Scientist: The target is a DUF4258 domain-containing protein: MIDATIIWDLEDDPEGNVQHLAEHGITVEEAEEVLRDPRSRTGRSRRTGRPQVFGSTSTGKFITVIWEEVLDDPRTIYPVTAYEVPPPQGRKR

The starting nanobody, numbered sequentially along its chain, is: QLQLVESGGGLVQAGGSMRLSCAASRNIGSFLLGWHRQAPGKQRELVAKIMGDDTSYADSVKGRFTISRDNTKNTVYLQMNSLKVEDTAVYYCAAYNVLLGLLYWGQGTQVTVSS

Predicted starting complex, target first:
């Protein structure tokens, strides 16, 4: 779904986005899964106006991923946070 | 806090080359880094950006300007080739911490291209 280069900081960078997502229990793989899934629902965060996507992971989570557009040719994004959220109404999980 | 200091500007003849440097007061490896410019009577415009190993350029400078960085020196560069009079401007270094949403600017360095 999201057709862009995705920037991840080094895994052990304490000031980087990999560690920031890990603080919410979300891995790089889970975030990329939702970002690349054509079924994921895109929108904008009401708090910050940043683009976001909602989707299910193969690990059984329903998450949002929020990113910044950092370069535009080629399209390049930087995930700033991700966290688990309640699934859509009617979901049995 | 982050301080940015530009250097390398000056007077150059059209067709010439010049390299600008921007020294940061601390590590900027995780920042979105850029060069902007402002000509007299005009708005500040983006010239080039770099994040990680990826770059982006304004159309007016593609093929003539190259942005690069040296993380061991906390420095970002702008190599300007085939300079034109319309490249005359004050050039500003910018660093953006994307996670925190914090944008820092240098004081600017003048580039003057004479015919």
């Amino acid at each position: 779904m999201i057709d862009a280069t995705i920037i991840w900081d080094l895994e052990d960078d304490p000031e980087g986005n990999v560690q920031h997502l890990a603080e919410h229990g979300i891995t790089v793989e889970e975030a990329e899964e939702v970002l690349r899934d054509p079924r994921s629902r895109t929108g904008r965060s009401r708090r910050t106006g940043r683009p976001q996507v909602f989707g299910s992971t193969s690990t059984g989570k329903f998450i949002t991923v929020i990113w910044e557009e950092v370069l535009d040719d080629p399209r390049t994004i930087y995930p700033v946070t991700a966290y688990e959220v309640p699934p859509p109404q009617g979901r049995k999980r | 806090q982050l301080q940015l200091v530009e250097s390398g500007g000056g007077l150059v003849q059209a067709g010439g080359s010049m390299r600008l440097s921007c020294a940061a007061s601390r590590n900027i490896g995780s920042f979105l880094l850029g060069w902007h410019r402002q000509a007299p009577g005009k708005q500040r415009e983006l010239v080039a950006k770099i994040m990680g190993d990826d770059t982006s350029y304004a159309d007016s400078v593609k093929g003539r300007f190259t942005i690069s960085r040296d993380n061991t020196k906390n420095t970002v560069y702008l190599q300007m080739n085939s300079l034109k009079v319309e490249d005359t401007a004050v050039y500003y270094c910018a660093a953006y911490n994307v996670l925190l949403g914090l944008l820092y600017w240098g004081q600017g360095t003048q580039v003057t291209v004479s015919s």

Colleague: All structures and binding effects here are computed predictions, not measurements.

Scientist: What does S30D+L99W do? In the binder's CDR1, Ser30 grazes target Asp9 and Asp13; in CDR3, Leu99 rests against target Asn17, His20, Tyr78 and Val80.

Colleague: It is computed to be strongly unfavorable, with no reliable binding pose. Aspartate may repel the nearby acids, or tryptophan may be too bulky.

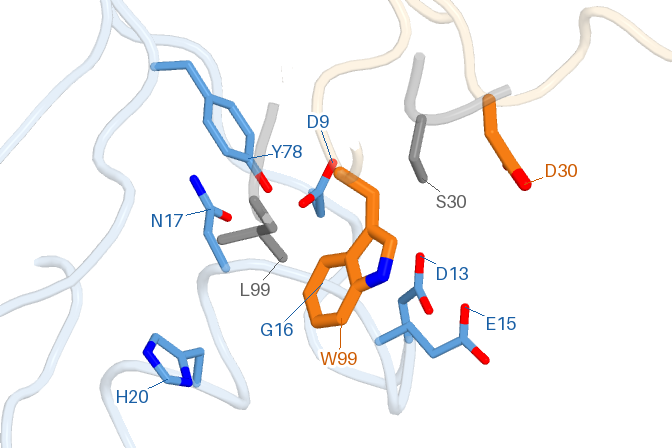
S30D+L99W near target Asp9, Asp13, His20 and Tyr78, with old side chains gray, new ones orange and target residues blue. Only one of the repeated predictions is pictured each time, with dashes for its possible hydrogen bonds; the text counts only contacts that most of the models share.

Scientist: And L32D+V98A? The binder's Leu32, in CDR1, touches target Val70, while Val98, in CDR3, meets target Glu68, Val70 and Tyr78.

Colleague: This is expected to hurt badly, and no convincing complex emerges. Burying a charge and shrinking a hydrophobic side chain could each spoil packing against the target's strands.

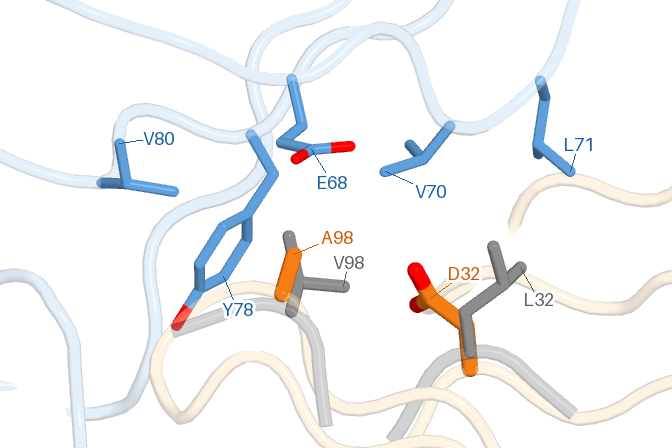
L32D+V98A overlaid on the earlier pose, near target Glu68, Val70 and Tyr78.

Scientist: What about L99I, changing only the leucine beside target Asn17, His20, Tyr78 and Val80?

Colleague: It is computed to be strongly favorable and becomes the best design so far. Ile99 keeps target Asn17, His20 and Tyr78, trading Val80 for Gly16. Binder Tyr96 loses its hydrogen bond to target Glu68, and binder Val98 leaves target Val70. Branching nearer the backbone may fit better, though the contacts hardly explain so large a gain.

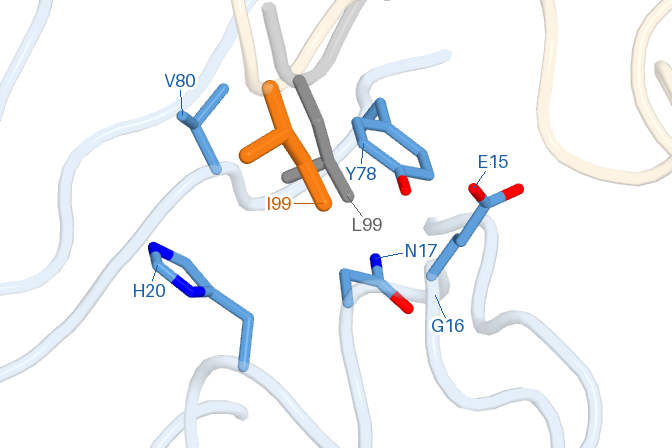
L99I beside target Gly16, Asn17, His20 and Tyr78.

Scientist: Then I99N, where isoleucine lies against target Gly16, Asn17, His20 and Tyr78?

Colleague: That is expected to hurt greatly, leaving no dependable pose. Asparagine is similar in size but polar, and probably sheds water here without finding compensating hydrogen bonds.

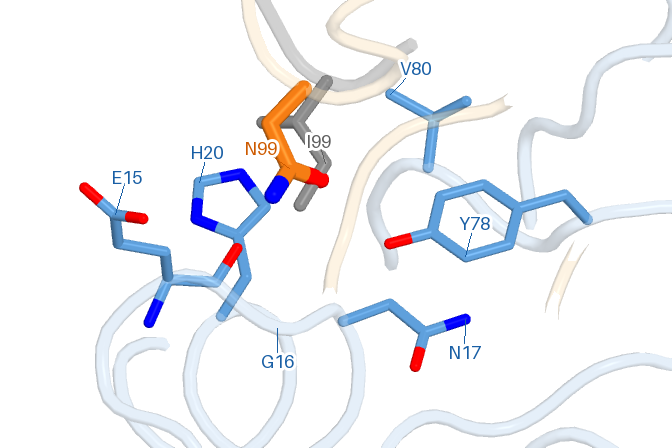
I99N overlaid on the earlier pose, near target Gly16, Asn17, His20 and Tyr78.

Scientist: How about K49M+V98I? Binder Lys49, in CDR2, hydrogen-bonds to target Val70's backbone and touches Leu71. Binder Val98 makes a backbone hydrogen bond to target Arg50 and contacts Glu68 and Tyr78.

Colleague: The pair is computed to be very unfavorable, and the binder cannot be placed reliably. Methionine cannot donate lysine's hydrogen bond, and isoleucine may crowd its neighbors; either could be responsible.

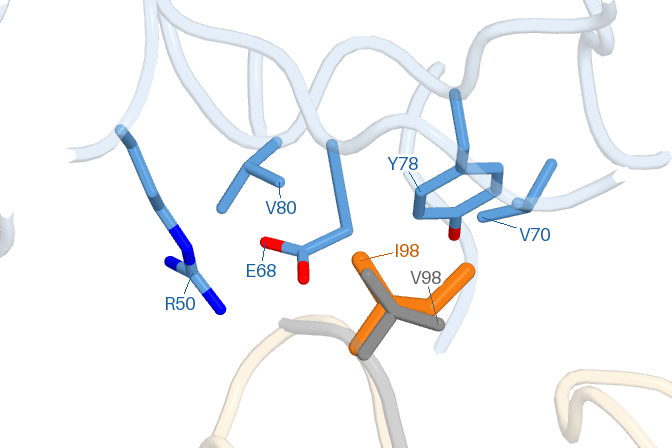
V98I overlaid on the earlier pose, near target Arg50, Glu68 and Tyr78.

Scientist: And G52Q+G101D? Binder Gly52, in CDR2, has no consistent contact, and Gly101, in CDR3, only brushes target Arg50.

Colleague: These are expected to help, and both carry forward. Gln52 rests on target Ile7 and hydrogen-bonds to Asp9 and the backbone of Trp8. Binder Asp101 still only brushes target Arg50, while binder Tyr96 gains a hydrogen bond to it. Glutamine's reach plausibly contributes, but neither substitution is isolated.

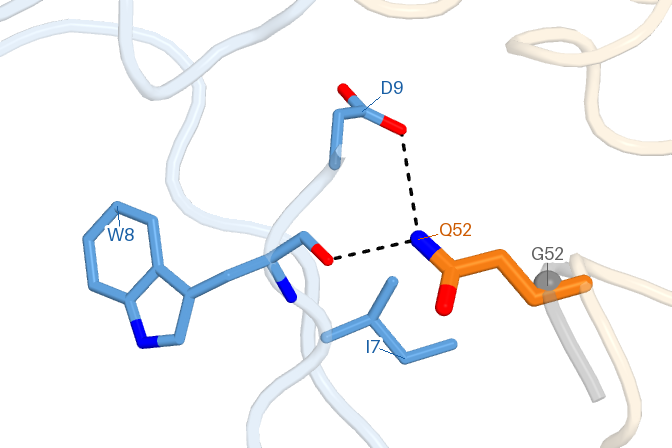
G52Q beside target Ile7, Trp8 and Asp9.

Scientist: What happens with V98P, at the valine touching target Glu68 and Tyr78 and bonding through its backbone to Arg50?

Colleague: It is computed to be highly unfavorable, with no credible pose. Proline's ring restricts the backbone and may distort CDR3.

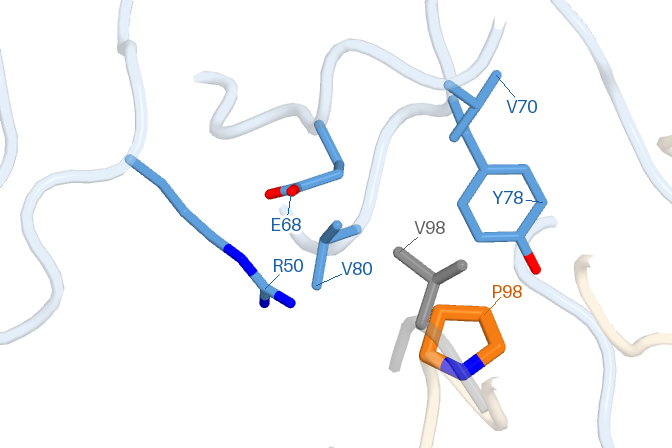
V98P overlaid on the earlier pose, near target Arg50, Glu68 and Tyr78.

Scientist: And S30K+D101Y? Binder Ser30 skims target Asp9, Asp13, Glu15 and Tyr78; binder Asp101 skims target Arg50.

Colleague: The variant is expected to hurt substantially. Lys30 forms a salt bridge with target Asp13 and touches Glu15, while Tyr101 packs and hydrogen-bonds with target Thr48 and Arg50. However, binder Arg26 loses its salt bridge to target Glu15. That loss, or removing the negative charge near Arg50, may outweigh the additions.

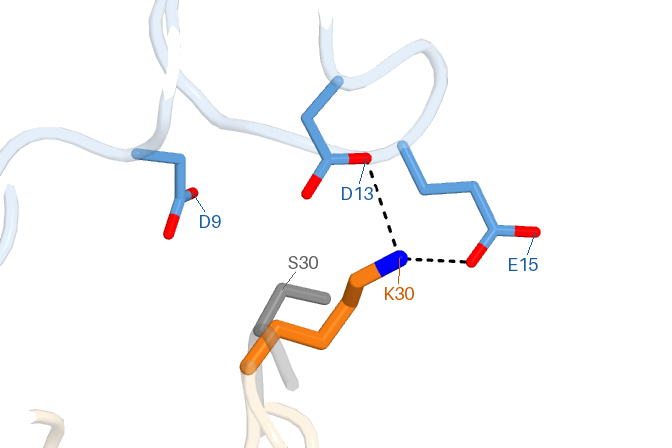
S30K beside target Asp9, Asp13 and Glu15.

Scientist: What of M51W+Q52M in CDR2? Met51 nestles against target Ile7, Val70 and Tyr78, and Gln52 engages target Ile7, Trp8 and Asp9.

Colleague: Together they are computed to be strongly unfavorable, giving no trustworthy complex. Tryptophan might overfill the hydrophobic patch, and methionine lacks glutamine's hydrogen-bonding amide.

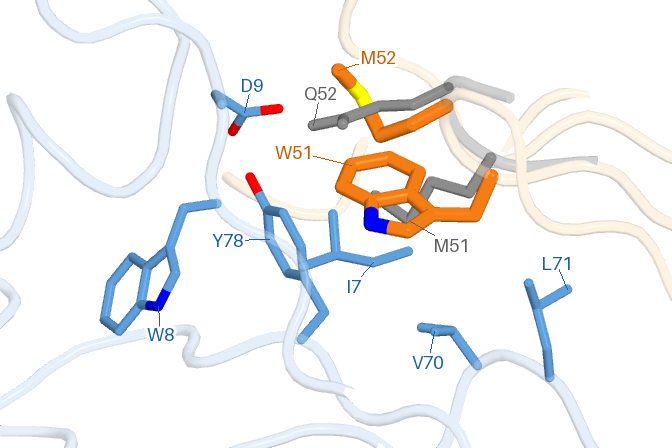
M51W+Q52M overlaid on the earlier pose, near target Ile7, Trp8, Val70 and Tyr78.

Scientist: And D54I+S56E, also in CDR2? Asp54 grazes target Thr5, Ile7 and Leu71, while Ser56 leans on that leucine.

Colleague: This is expected to help and becomes the best design so far. Ile54 settles against target Ile7, Leu71 and Pro74. Glu56 touches target Asp72 and hydrogen-bonds to its backbone despite their like charges. Binder Gln52 loses its bond to target Asp9, and target Asp73 loses both a salt bridge with framework Lys62 and a repulsive approach to binder Asp59. Replacing an acid beside hydrophobic residues may explain the gain, although both changes come together.

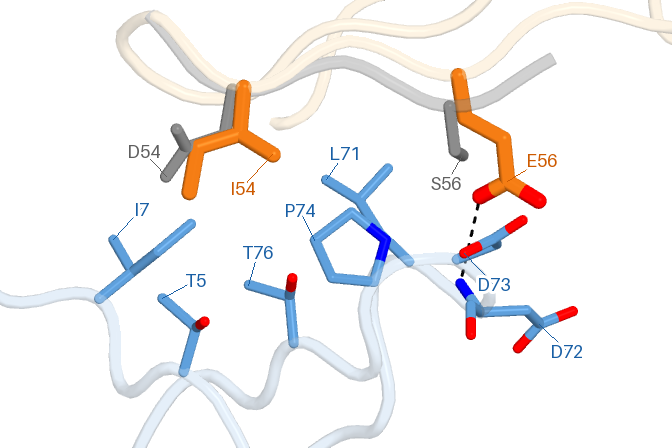
D54I+S56E beside target Ile7, Leu71, Asp72 and Pro74.

Scientist: What does E56D do, shortening the acid bonded to target Asp72's backbone?

Colleague: It is computed to be about neutral, so Glu56 stays. Asp56 touches target Leu71 and Asp73 and bonds to the backbones of Asp72 and Asp73, while binder Lys62 regains its salt bridge. The like-charge pairing persists, and the extra contacts bring no evident benefit.

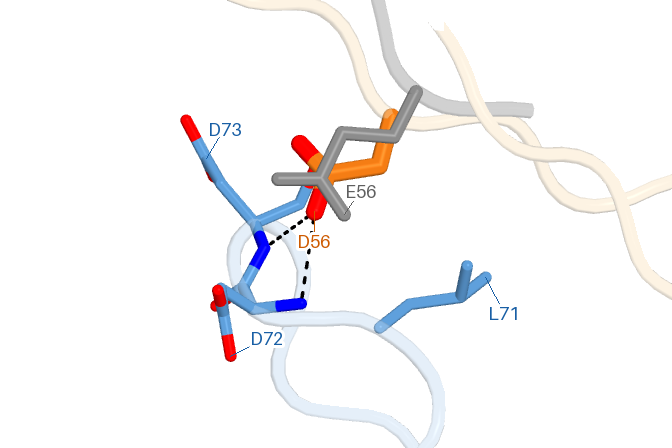
E56D beside target Leu71, Asp72 and Asp73.

Scientist: How about V98R+I99Y? The valine contacts target Arg50, Glu68 and Tyr78; the isoleucine, target Gly16, Asn17, His20 and Tyr78.

Colleague: They are expected to hurt severely. Arg98 adds a salt bridge to target Glu68 and contact with Val70, but Tyr99 touches only target His20 and Val80. Binder Leu32 loses target Val70, and binder Tyr96 its bond to target Arg50. The larger side chains probably displace useful contacts.

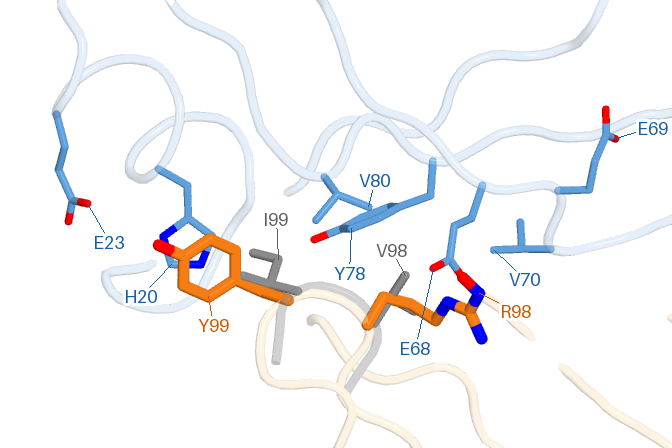
V98R+I99Y beside target His20, Glu68, Val70 and Val80.

Scientist: And L32Q, at the leucine resting on target Val70?

Colleague: The substitution is computed to be unfavorable. Gln32 hydrogen-bonds to that valine's backbone, which apparently does not repay the lost hydrophobic packing.

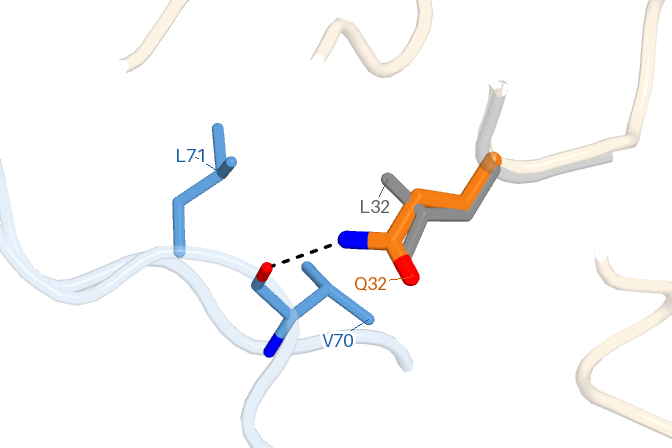
L32Q beside target Val70 and Leu71.

Scientist: What about S30Y+L32W? Binder Ser30 lightly touches target Asp9, Asp13, Glu15, Gly16 and Tyr78, and binder Leu32 sits on target Val70.

Colleague: That is expected to hurt greatly, with no reliable pose. There may be too little room for two aromatic side chains under CDR1.

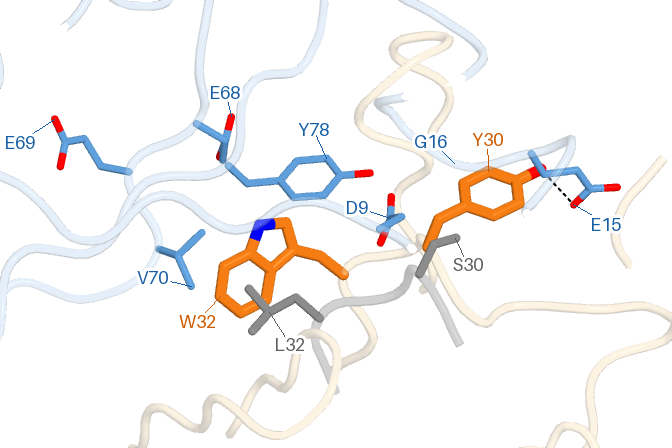
S30Y+L32W near target Asp9, Glu15, Val70 and Tyr78.

Scientist: And E56M, replacing the glutamate that bonds to target Asp72's backbone?

Colleague: Predicted binding is essentially unchanged, and Glu56 remains. Met56 lies against target Leu71 and Asp72. Added packing and relief from repulsion may offset the lost hydrogen bond, or this position may simply matter little.

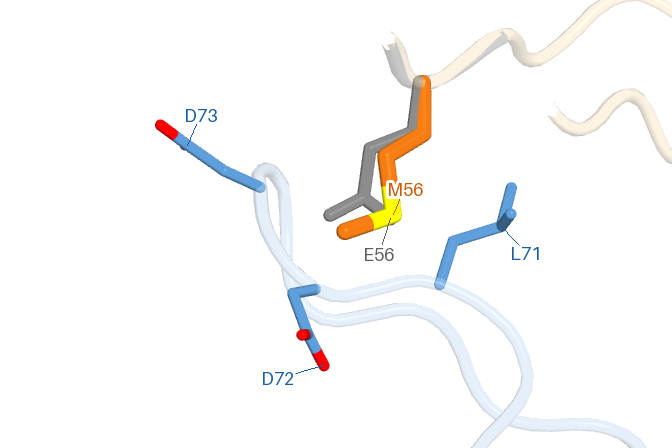
E56M beside target Leu71, Asp72 and Asp73.

Scientist: How does V98T+D101N fare? The valine contacts target Arg50, Glu68 and Tyr78, and the aspartate grazes that arginine.

Colleague: It is computed to be unfavorable. Thr98 keeps valine's contacts and adds target Val80, while Asn101 still grazes target Arg50, so contacts don't explain it. A buried hydroxyl or weaker attraction to the arginine might.

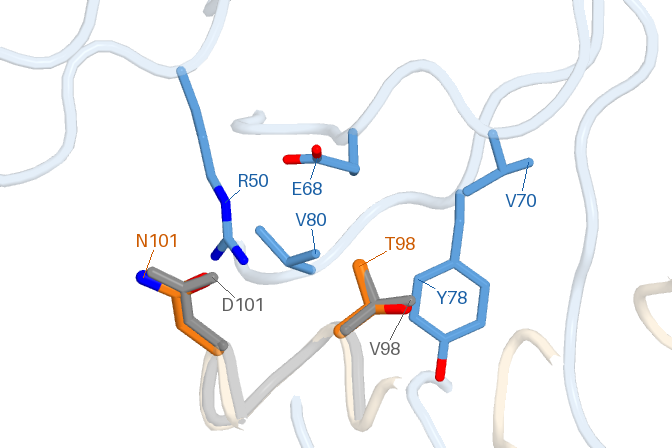
V98T+D101N beside target Arg50, Glu68, Tyr78 and Val80.

Scientist: And I99G, removing the side chain against target Gly16, Asn17, His20 and Tyr78?

Colleague: This is expected to hurt. Gly99 scarcely reaches target Arg50, Tyr78 and Val80, though binder Ile54 gains target Thr5 and binder Val98 regains target Val70. The penalty is smaller than asparagine's, suggesting that a gap costs less here than a misplaced polar group.

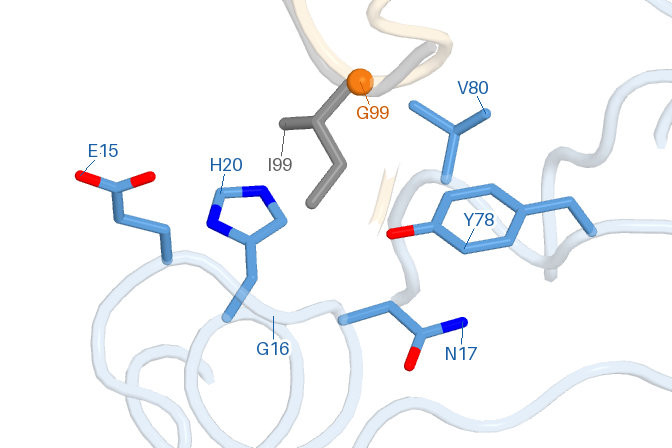
I99G beside target Gly16, Asn17, His20 and Tyr78.

Scientist: What about M51E, at the methionine touching target Ile7, Val70 and Tyr78?

Colleague: It is computed to be strongly unfavorable, and no convincing pose appears. This hydrophobic patch probably cannot accommodate a charge.

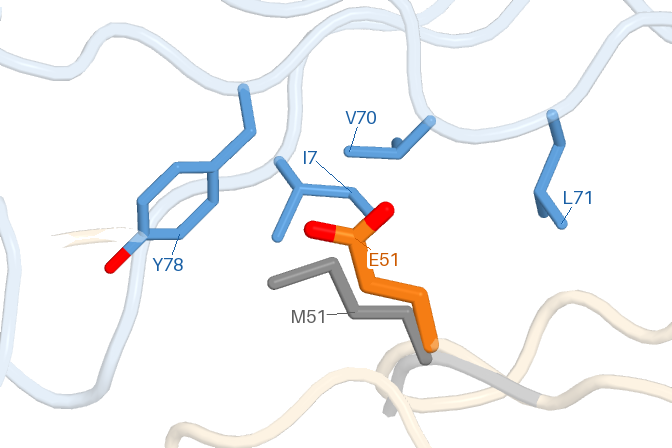
M51E overlaid on the earlier pose, near target Ile7, Val70 and Tyr78.

Scientist: Which design is best overall?

Colleague: The one carrying G52Q+D54I+S56E+L99I+G101D, computed to be far more favorable than the start, with a confidently predicted interface: QLQLVESGGGLVQAGGSMRLSCAASRNIGSFLLGWHRQAPGKQRELVAKIMQDITEYADSVKGRFTISRDNTKNTVYLQMNSLKVEDTAVYYCAAYNVILDLLYWGQGTQVTVSS

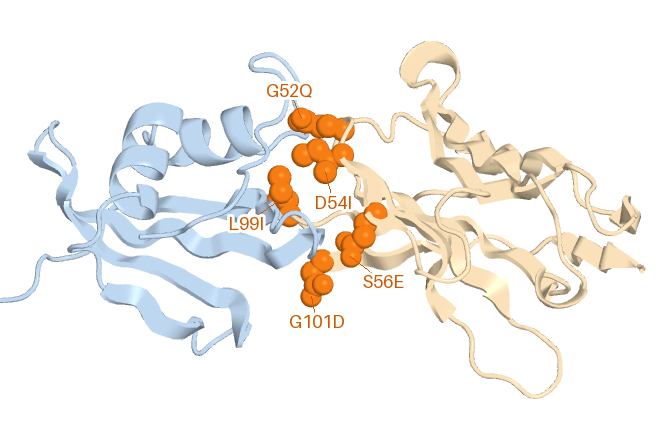
The final complex, with the target pale blue, the binder pale orange and side chains changed from the start as orange spheres.

Scientist: So what does this target want from a binder?

Colleague: The predictions favor moderately sized hydrophobic side chains. The clearest case is binder Ile99, against target Gly16, Asn17, His20 and Tyr78. Binder Leu32, Met51 and Ile54 cover the patch around target Ile7, Val70 and Leu71, and binder Val98 fits against target Glu68 and Tyr78.

Polar contacts surround these: binder Lys49 and Gln52 bond to the target's backbone, binder Tyr96 to target Arg50, and binder Arg26 pairs with target Glu15. Their individual worth is untested, as is that of binder Ile54 and Asp101. Binder position 56 accepts glutamate, aspartate or methionine.

The predictions argue against polar replacements at binder positions 32, 51 and 99, proline at 98 and glycine at 99. Bulkier residues at 30, 32, 51, 98 and 99 also look risky, though that evidence comes only from paired substitutions. Extra hydrogen bonds or salt bridges are not expected to be enough when they displace existing contacts.